Nanobody variants against a K Homology domain-containing protein

The target was a K Homology domain-containing protein from Bacillota: MEILDSMLSTIPASRGELSRYAPKILTMTINPDKIRDVIGPSGKQINKIIEDTGVKIDIEQDGTIFISSTEEDMNQKAKKKLLKIL

The starting nanobody, numbered sequentially along its chain, was: QVQLVESGGGSVQAGGSLRLSCAASGSTLSKYALAWFRQAPGKGREGVAVISDRAYYADAVKGRFTISQDNAKNTLYLQMNSLKPEDTAMYYCAATLATLSPELLLLDEYLAYWGQGTQVTVSS

Co-folded model of the target and the binder:
């Protein structure tokens, strides 16, 4: 893909410092029957977790959950909150 | 907290078109997964169209309706073409912070923020 290749070629020698700002991704899998419990009534539970931690949370229909942010400790905090629901 | 206000509903003859708008305030729409839902009299509220990284549609409206957003205006749209009497319903704009797969976003129980709705009436 030409645009992607061009973007990669313009990332310079300071790559190590840029990796501190790259999103960190934490993956967990839950029983799909528990998705309702994680999201909570009217989505309130999952939205509060996102607001409190600042992370992005992606939930797939098969129960796969991705937690991402530039702050690994916030990712772990969000995962801990999700595990407490389960 | 995001506030959502729908507009653009009205009465139209079958085959006609309407464009619904959902103006957001208090937060930016780009932070949210977004959806349009509808509720016909005596029926449950059903998902119509959702958008996050791309758009997805319920089978009943696919090819006729288009969801889009204008982040500069902080507004979500639903372009409705080739309208049918069965499209008659109260239409709602909805949002949530989590990125859910399309199958989940089409379920009203998972959306956190809702507008009051705008009525669409399609006569034969």
């Amino acid at each position: 893909m030409e645009i992607l290749d061009s973007m990669l070629s313009t990332i310079p020698a300071s790559r190590g410092e840029l990796s501190r700002y790259a999103p960190k991704i934490l993956t967990m899998t839950i029983n799909p029957d528990k998705i309702r419990d994680v999201i909570g009534p009217s989505g309130k539970q999952i939205n509060k977790i996102i607001e409190d931690t600042g992370v992005k949370i992606d939930i797939e229909q098969d129960g796969t959950i991705f937690i991402s942010s530039t702050e690994e400790d916030m990712n772990q905090k969000a995962k801990k909150k999700l595990l407490k629901i389960l | 907290q995001v506030q959502l206000v729908e507009s653009g509903g009205g009465s139209v003859q079958a085959g006609g078109s309407l464009r619904l708008s959902c103006a957001a305030s208090g937060s930016t729409l780009s932070k949210y997964a977004l959806a349009w839902f509808r509720q016909a009299p005596g029926k449950g509220r059903e998902g119509v169209a959702v958008i996050s990284d791309r758009a997805y549609y319920a089978d009943a409206v696919k090819g006729r309706f288009t969801i889009s957003q204008d982040n500069a205006k902080n507004t979500l749209y639903l372009q409705m073409n080739s309208l049918k009497p069965e499209d008659t319903a109260m239409y709602y704009c909805a949002a949530t912070l989590a990125t859910l797969s399309p199958e989940l976003l089409l379920l009203d129980e998972y959306l956190a923020y809702w507008g009051q709705g705008t009525q669409v009436t399609v006569s034969s």

The structures and binding changes were all computed rather than measured, with each change reflecting how a prediction model rated that variant's interface.

The first trial was Tyr110Phe, in the nanobody's CDR3 loop, where the tyrosine lay against the target's helical residues Arg36 and Ile39. Predicted affinity was essentially unchanged, and the starting design remained the parent sequence, the running best on which each trial was built. Phenylalanine kept both contacts, suggesting that the ring did the packing and the hydroxyl added little.

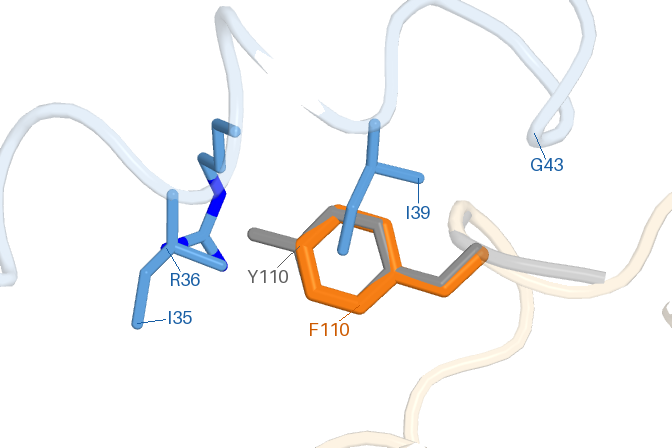
Tyr110Phe beside target Ile35, Arg36, Ile39 and Gly43, with the old side chain gray, the new one orange and the target's residues blue. The close-ups each come from a single predicted structure, whose polar contacts are dashed; the description keeps to bonds found in a majority of the models.

Thr96Gln, also in CDR3, replaced a threonine that hydrogen-bonded to the target's Asn47. This variant was expected to be a stronger binder and became the parent sequence. Glutamine kept that bond and added one to the backbone of target Gly43, while the nanobody's Ala112 settled against Gly43 and Lys44, and its Tyr113 against Lys44. The longer amide side chain probably bridged two partners that threonine could not span.

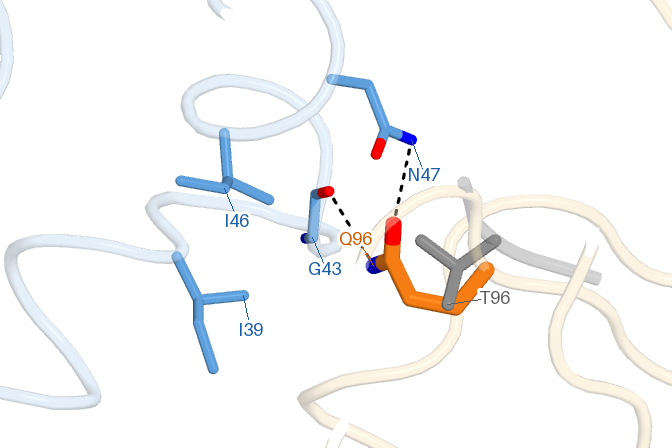
Thr96Gln with target Ile39, Gly43, Ile46 and Asn47.

Ser52Asp changed a CDR2 serine that had no persistent contact with the target. Predicted affinity decreased, and the swap was dropped. The aspartate made no lasting contact either, so the interface offered no explanation.

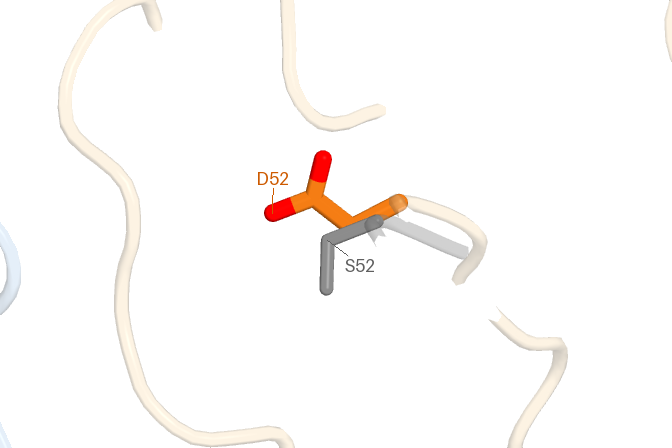
Ser52Asp, with no target residue near enough to be drawn.

Gln96Glu put a carboxylate in place of the amide linking target Gly43 and Asn47. By the score, it was inferior to the parent sequence. Glutamate held Asn47 but lost Gly43, and the packing by the nanobody's Ala112 and Tyr113 disappeared, although its Glu109 gained a backbone bond to target Ser42. A charged glutamate cannot donate a hydrogen bond, which would matter if its partner were the Gly43 carbonyl.

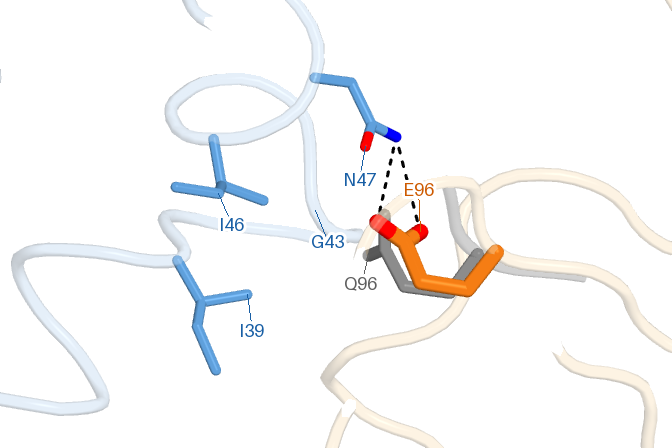
Gln96Glu with target Ile39, Gly43, Ile46 and Asn47.

Leu100Ser + Glu103Lys + Tyr110Phe altered three CDR3 residues. The leucine had packed against target Ile39 and Ile59, the glutamate against Gln61, and the tyrosine against Arg36 and Ile39. Predicted affinity decreased sharply, and the set was discarded. Ser100 traded its packing for a hydrogen bond to the Ile59 backbone, Lys103 still met Gln61, and Phe110 touched only Ile39. The nanobody's Ser101 also lost its bonds to Ile59 and Gln61. Removing a leucine from between two isoleucines was a plausible cause, but that swap was not tested alone.

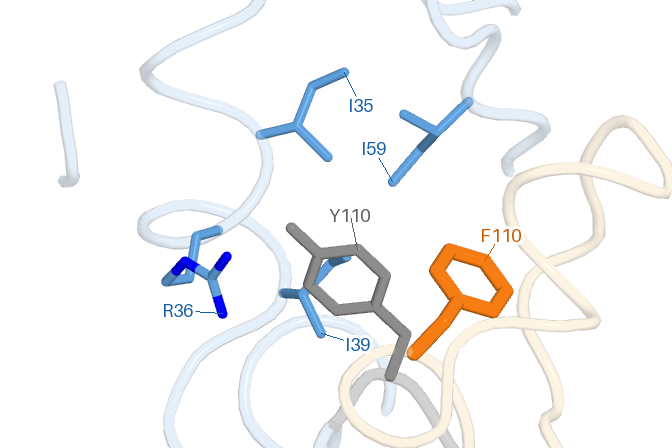
Tyr110Phe with target Ile35, Arg36, Ile39 and Ile59.

Tyr110Phe was then tried by itself in the Gln96 background, where the tyrosine still rested on target Arg36 and Ile39. Predicted affinity increased, and the swap joined the parent sequence. The ring touched the same two residues, so the contacts did not explain why a previously neutral swap now helped. Its value may have depended on Gln96, which bound nearby.

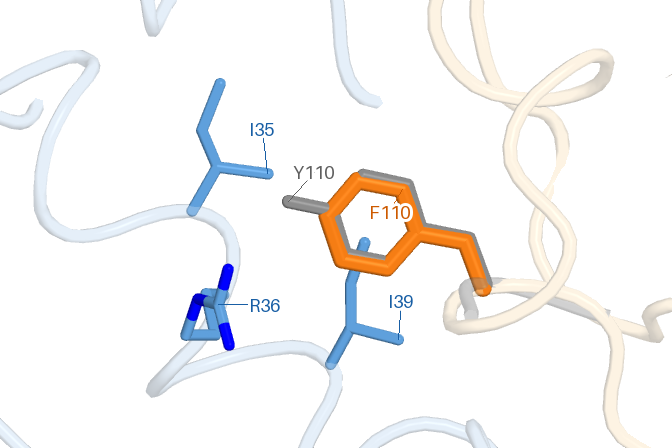
Tyr110Phe with target Ile35, Arg36 and Ile39.

Ser101Ala + Leu104His + Ala112Pro came next, all in CDR3. The serine had paired backbone to backbone with target Ile59, touched Glu60 and hydrogen-bonded to the Gln61 backbone. The leucine had packed on Ile35, Ile59 and Gln61, and the alanine on Gly43. The combination was superior by the score, and all three swaps were carried forward.

Ala101 preserved the Ile59 pairing and leaned on Gln61, His104 touched Ile35 and Gln61, and Pro112 stayed on Gly43. New hydrogen bonds ran from the nanobody's Leu97 backbone to Asn47, from its Glu109 backbone to Ser42, and from its Tyr113 to Glu51. Proline may have stiffened the loop in a useful shape, but no single swap could be credited.

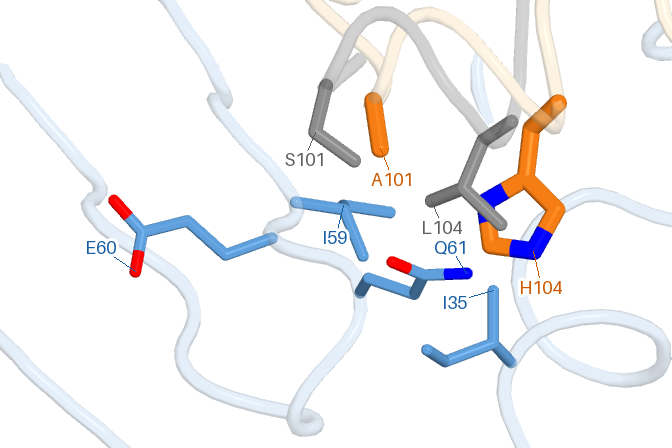
Leu104His and Ser101Ala with target Ile35, Ile59, Glu60 and Gln61.

Gln96Val placed a short, branched hydrocarbon where glutamine bonded to target Gly43 and Asn47. The variant was expected to be a much weaker binder and was set aside. Valine only grazed Ile46 and Asn47, and a new bond from the nanobody's Tyr113 to Asn47 did not compensate. Valine probably lacked both the reach and the polarity this site favored.

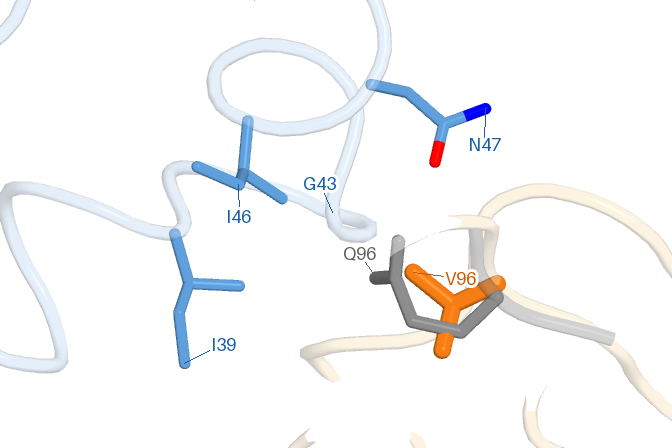
Gln96Val with target Ile39, Gly43, Ile46 and Asn47.

Glu109Asp shortened the CDR3 acid that formed a salt bridge with target Arg36 and a backbone bond with Ser42. Predicted affinity held about level, so the parent sequence kept glutamate. Aspartate preserved the salt bridge, while its backbone bond moved to Gly43. The charge seemed to matter more than the length of the side chain.

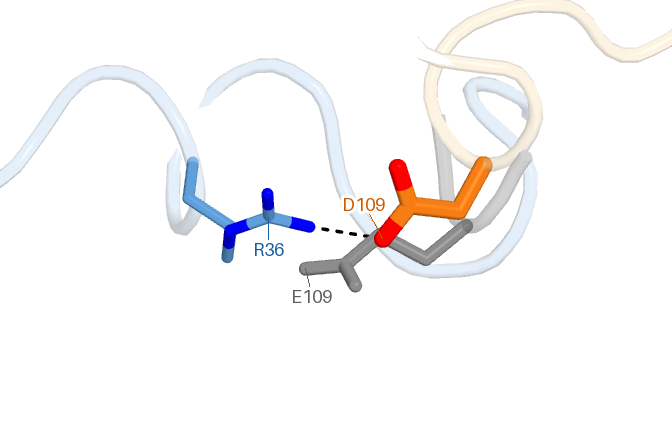
Glu109Asp with target Arg36.

Ala101Met enlarged the residue that paired with the backbone of target Ile59 and touched Gln61. It proved inferior by the score and was not kept. Methionine packed against Glu60 and Gln61, but the Ile59 pairing was lost, as was the bond from the nanobody's Gln96 to Gly43. The extra bulk may have eased the loop away from the target's strand.

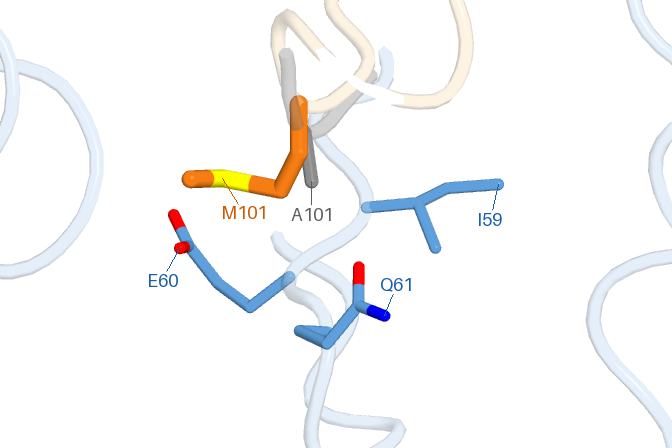
Ala101Met with target Ile59, Glu60 and Gln61.

Ala98Val added two methyl groups to a CDR3 alanine that sat against target Ile46. Predicted affinity decreased steeply, and alanine stayed. Valine reached more of the target, touching Ile46, Ile50, Ile57 and Ile59. However, the nanobody's Leu97 lost its backbone bond to Asn47 and its packing on Ile50, and Glu109 lost its bond to Ser42. The pocket was hydrophobic but apparently too tight, so that filling it further displaced the surrounding loop.

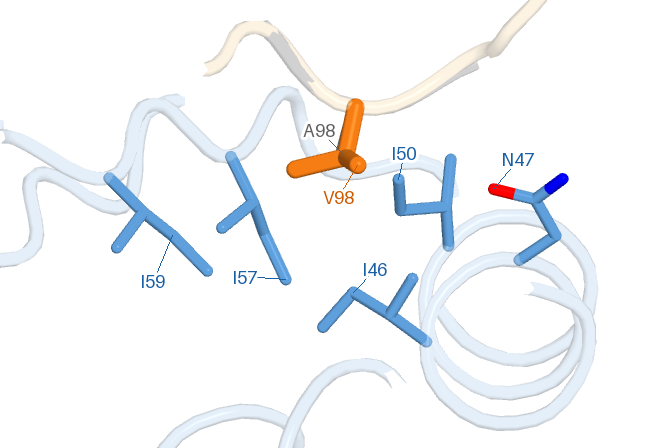
Ala98Val with target Ile46, Asn47, Ile50, Ile57 and Ile59.

Tyr113Phe removed the hydroxyl from a CDR3 tyrosine that hydrogen-bonded to target Glu51. The variant was about equal by the score, and the parent sequence stood. Phenylalanine merely brushed Asn47 and Glu51, which suggested that the hydrogen bond had been worth little, perhaps because water could satisfy Glu51 just as well.

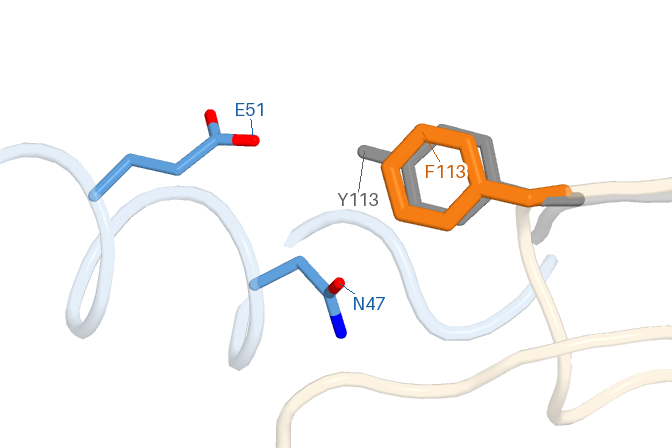
Tyr113Phe with target Asn47 and Glu51.

Leu97Lys + Ala98Gly + Phe110Leu changed three residues facing the target's helices. Leu97 had packed on Asn47, Ile50 and Glu51 and bonded to Asn47 through its backbone, Ala98 had touched Ile46, and Phe110 had covered Arg36 and Ile39. The result was expected to be a far weaker binder and was rejected. No reliable binding geometry emerged, so new contacts could not be read. The combined loss of hydrophobic packing was a reasonable suspect.

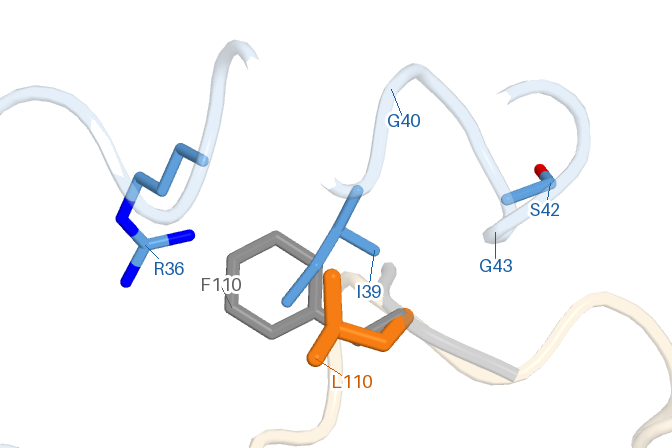
Phe110Leu with target Arg36, Ile39, Gly40, Ser42 and Gly43.

Glu109Val + Pro112Gly + Tyr113Ile replaced the acid bonded to target Arg36 and Ser42, the proline on Gly43, and the tyrosine bonded to Glu51. This set was far inferior by the score and went no further. The model could not place the nanobody with confidence. Losing the salt bridge and loosening the loop with glycine could both have contributed, but the effects could not be separated.

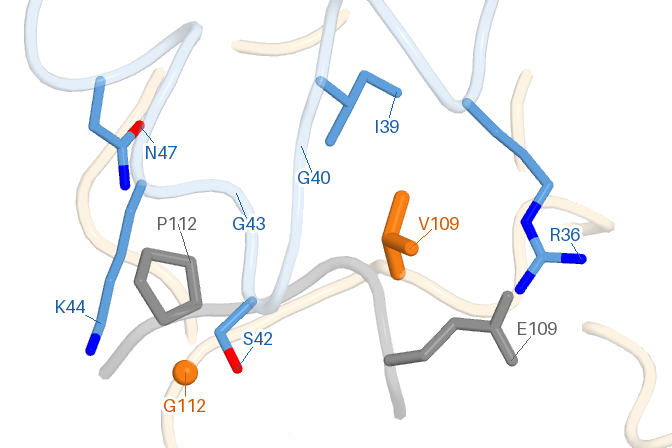
Glu109Val and Pro112Gly with target Arg36, Ser42, Gly43 and Lys44.

Gln96Arg + Leu97Ala + Phe110Asp exchanged the amide bridging target Gly43 and Asn47, the leucine on Asn47, Ile50 and Glu51, and the ring on Arg36 and Ile39. Predicted affinity decreased greatly, leaving the parent sequence in place. Again the docking was too uncertain to interpret. Two large nonpolar side chains and the bridging amide had gone at once, and any of those losses might have been costly.

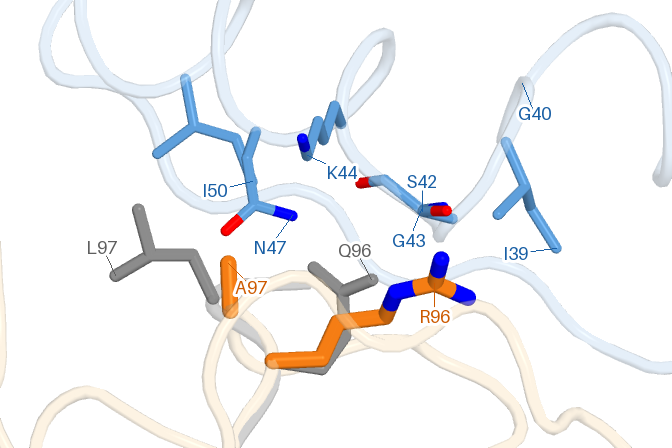
Leu97Ala and Gln96Arg laid onto the parent sequence's pose, with target Ile39, Gly43, Asn47 and Ile50.

Gln96Ser + Thr99Ser + Pro112Ala trimmed three CDR3 residues. Gln96 had bonded to target Gly43 and Asn47, and Pro112 had rested on Gly43. Thr99 had paired with the backbones of Ile57 and Ile59, while both packing against and hydrogen-bonding to Asp58. The variant was expected to be a much weaker binder and was not retained. Ser99 kept all of threonine's contacts and Ala112 touched Gly43 and Asn47, but Ser96 hardly reached Asn47. The missing glutamine bonds were the most visible change, though their share of the loss was uncertain.

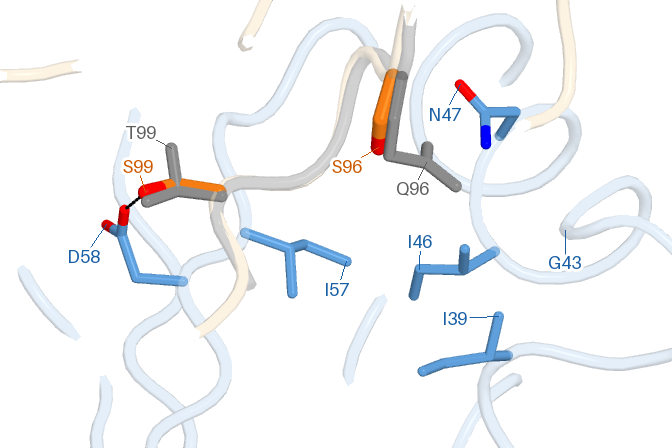
Thr99Ser and Gln96Ser with target Gly43, Asn47, Ile57 and Asp58.

Gln96Leu substituted a nonpolar side chain of similar size for the glutamine bonded to target Gly43 and Asn47. Predicted affinity decreased markedly, and glutamine remained. The complex had no dependable predicted arrangement. Together with the valine and glutamate results, this suggested that bulk was not enough and that the amide itself mattered.

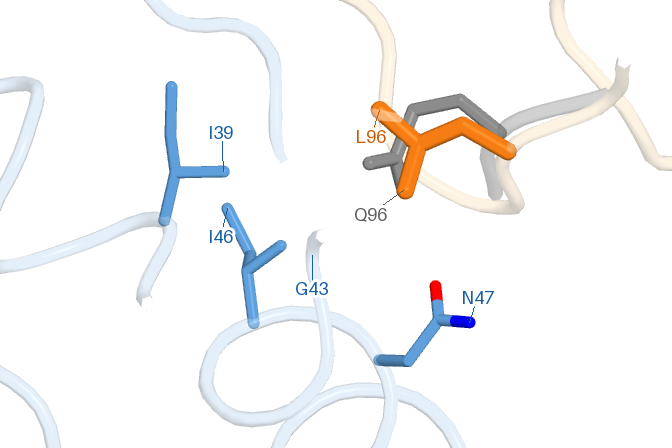
Gln96Leu with target Ile39, Gly43, Ile46 and Asn47.

Thr99Ser was tested alone, at the residue that ran along target Ile57, Asp58 and Ile59. Predicted affinity scarcely moved, and the parent sequence kept threonine. Serine reproduced the backbone pairing and both interactions with Asp58, so the methyl group appeared dispensable. The earlier triple swap's loss therefore more likely came from Gln96Ser, Pro112Ala or both.

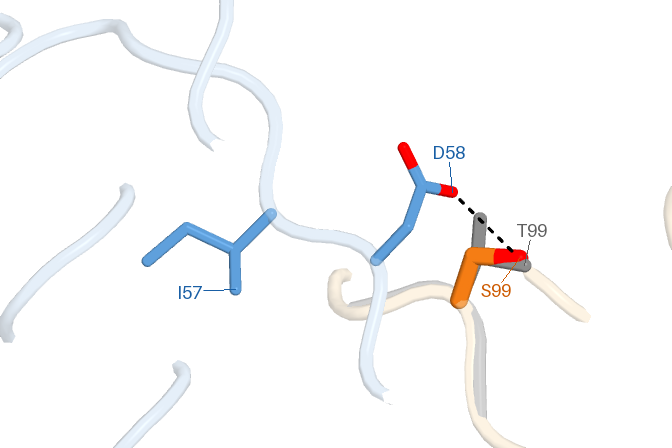
Thr99Ser with target Ile57 and Asp58.

Ala101Leu returned to the alanine that paired with target Ile59 and touched Gln61. The variant was expected to be a weaker binder and was dropped. Leucine still met Gln61 but lost the Ile59 pairing, and the nanobody's Gln96, Glu103 and His104 lost their contacts with Gly43, Gln61 and Ile35, respectively. As with methionine, a large side chain seemed to prevent the backbone from lying against the strand.

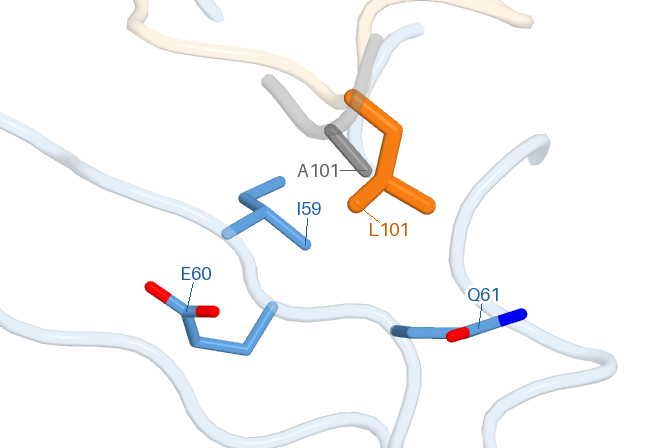
Ala101Leu with target Ile59, Glu60 and Gln61.

The best design overall carried Thr96Gln + Ser101Ala + Leu104His + Tyr110Phe + Ala112Pro. It had a confidently modelled interface and was expected to be a far stronger binder than the starting nanobody.

Its sequence was: QVQLVESGGGSVQAGGSLRLSCAASGSTLSKYALAWFRQAPGKGREGVAVISDRAYYADAVKGRFTISQDNAKNTLYLQMNSLKPEDTAMYYCAAQLATLAPEHLLLDEFLPYWGQGTQVTVSS

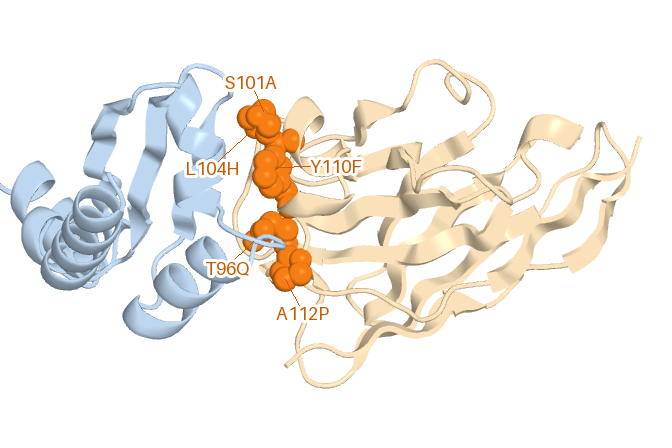
The whole final complex, with the target pale blue, the nanobody pale orange and the side chains that differ from the start shown as orange spheres.

For this target, the predictions favored a CDR3 that paired its backbone with the strand at Ile57 and Ile59 while covering the neighboring helices. The clearest side-chain preference was glutamine at nanobody position 96, bridging target Gly43 and Asn47. The pairing along the strand suited threonine or serine at 99 and a small residue at 101, and alanine fitted better than valine at 98, against Ile46. Phenylalanine at 110 covered Arg36 and Ile39, and either acid at 109 supplied the salt bridge to Arg36.

The favored design also had Leu97 on Ile50, Leu100 on Ile39 and Ile59, His104 on Ile35 and Gln61, and Pro112 on Gly43, though these were only ever changed in combinations. The Tyr113 hydroxyl appeared optional. The predictions argued against nonpolar or acidic residues at 96, extra bulk at 98 or 101, aspartate at 52, and stripping hydrophobic side chains from the loop. Added contacts did not pay when they came at the expense of the loop's backbone hydrogen bonds.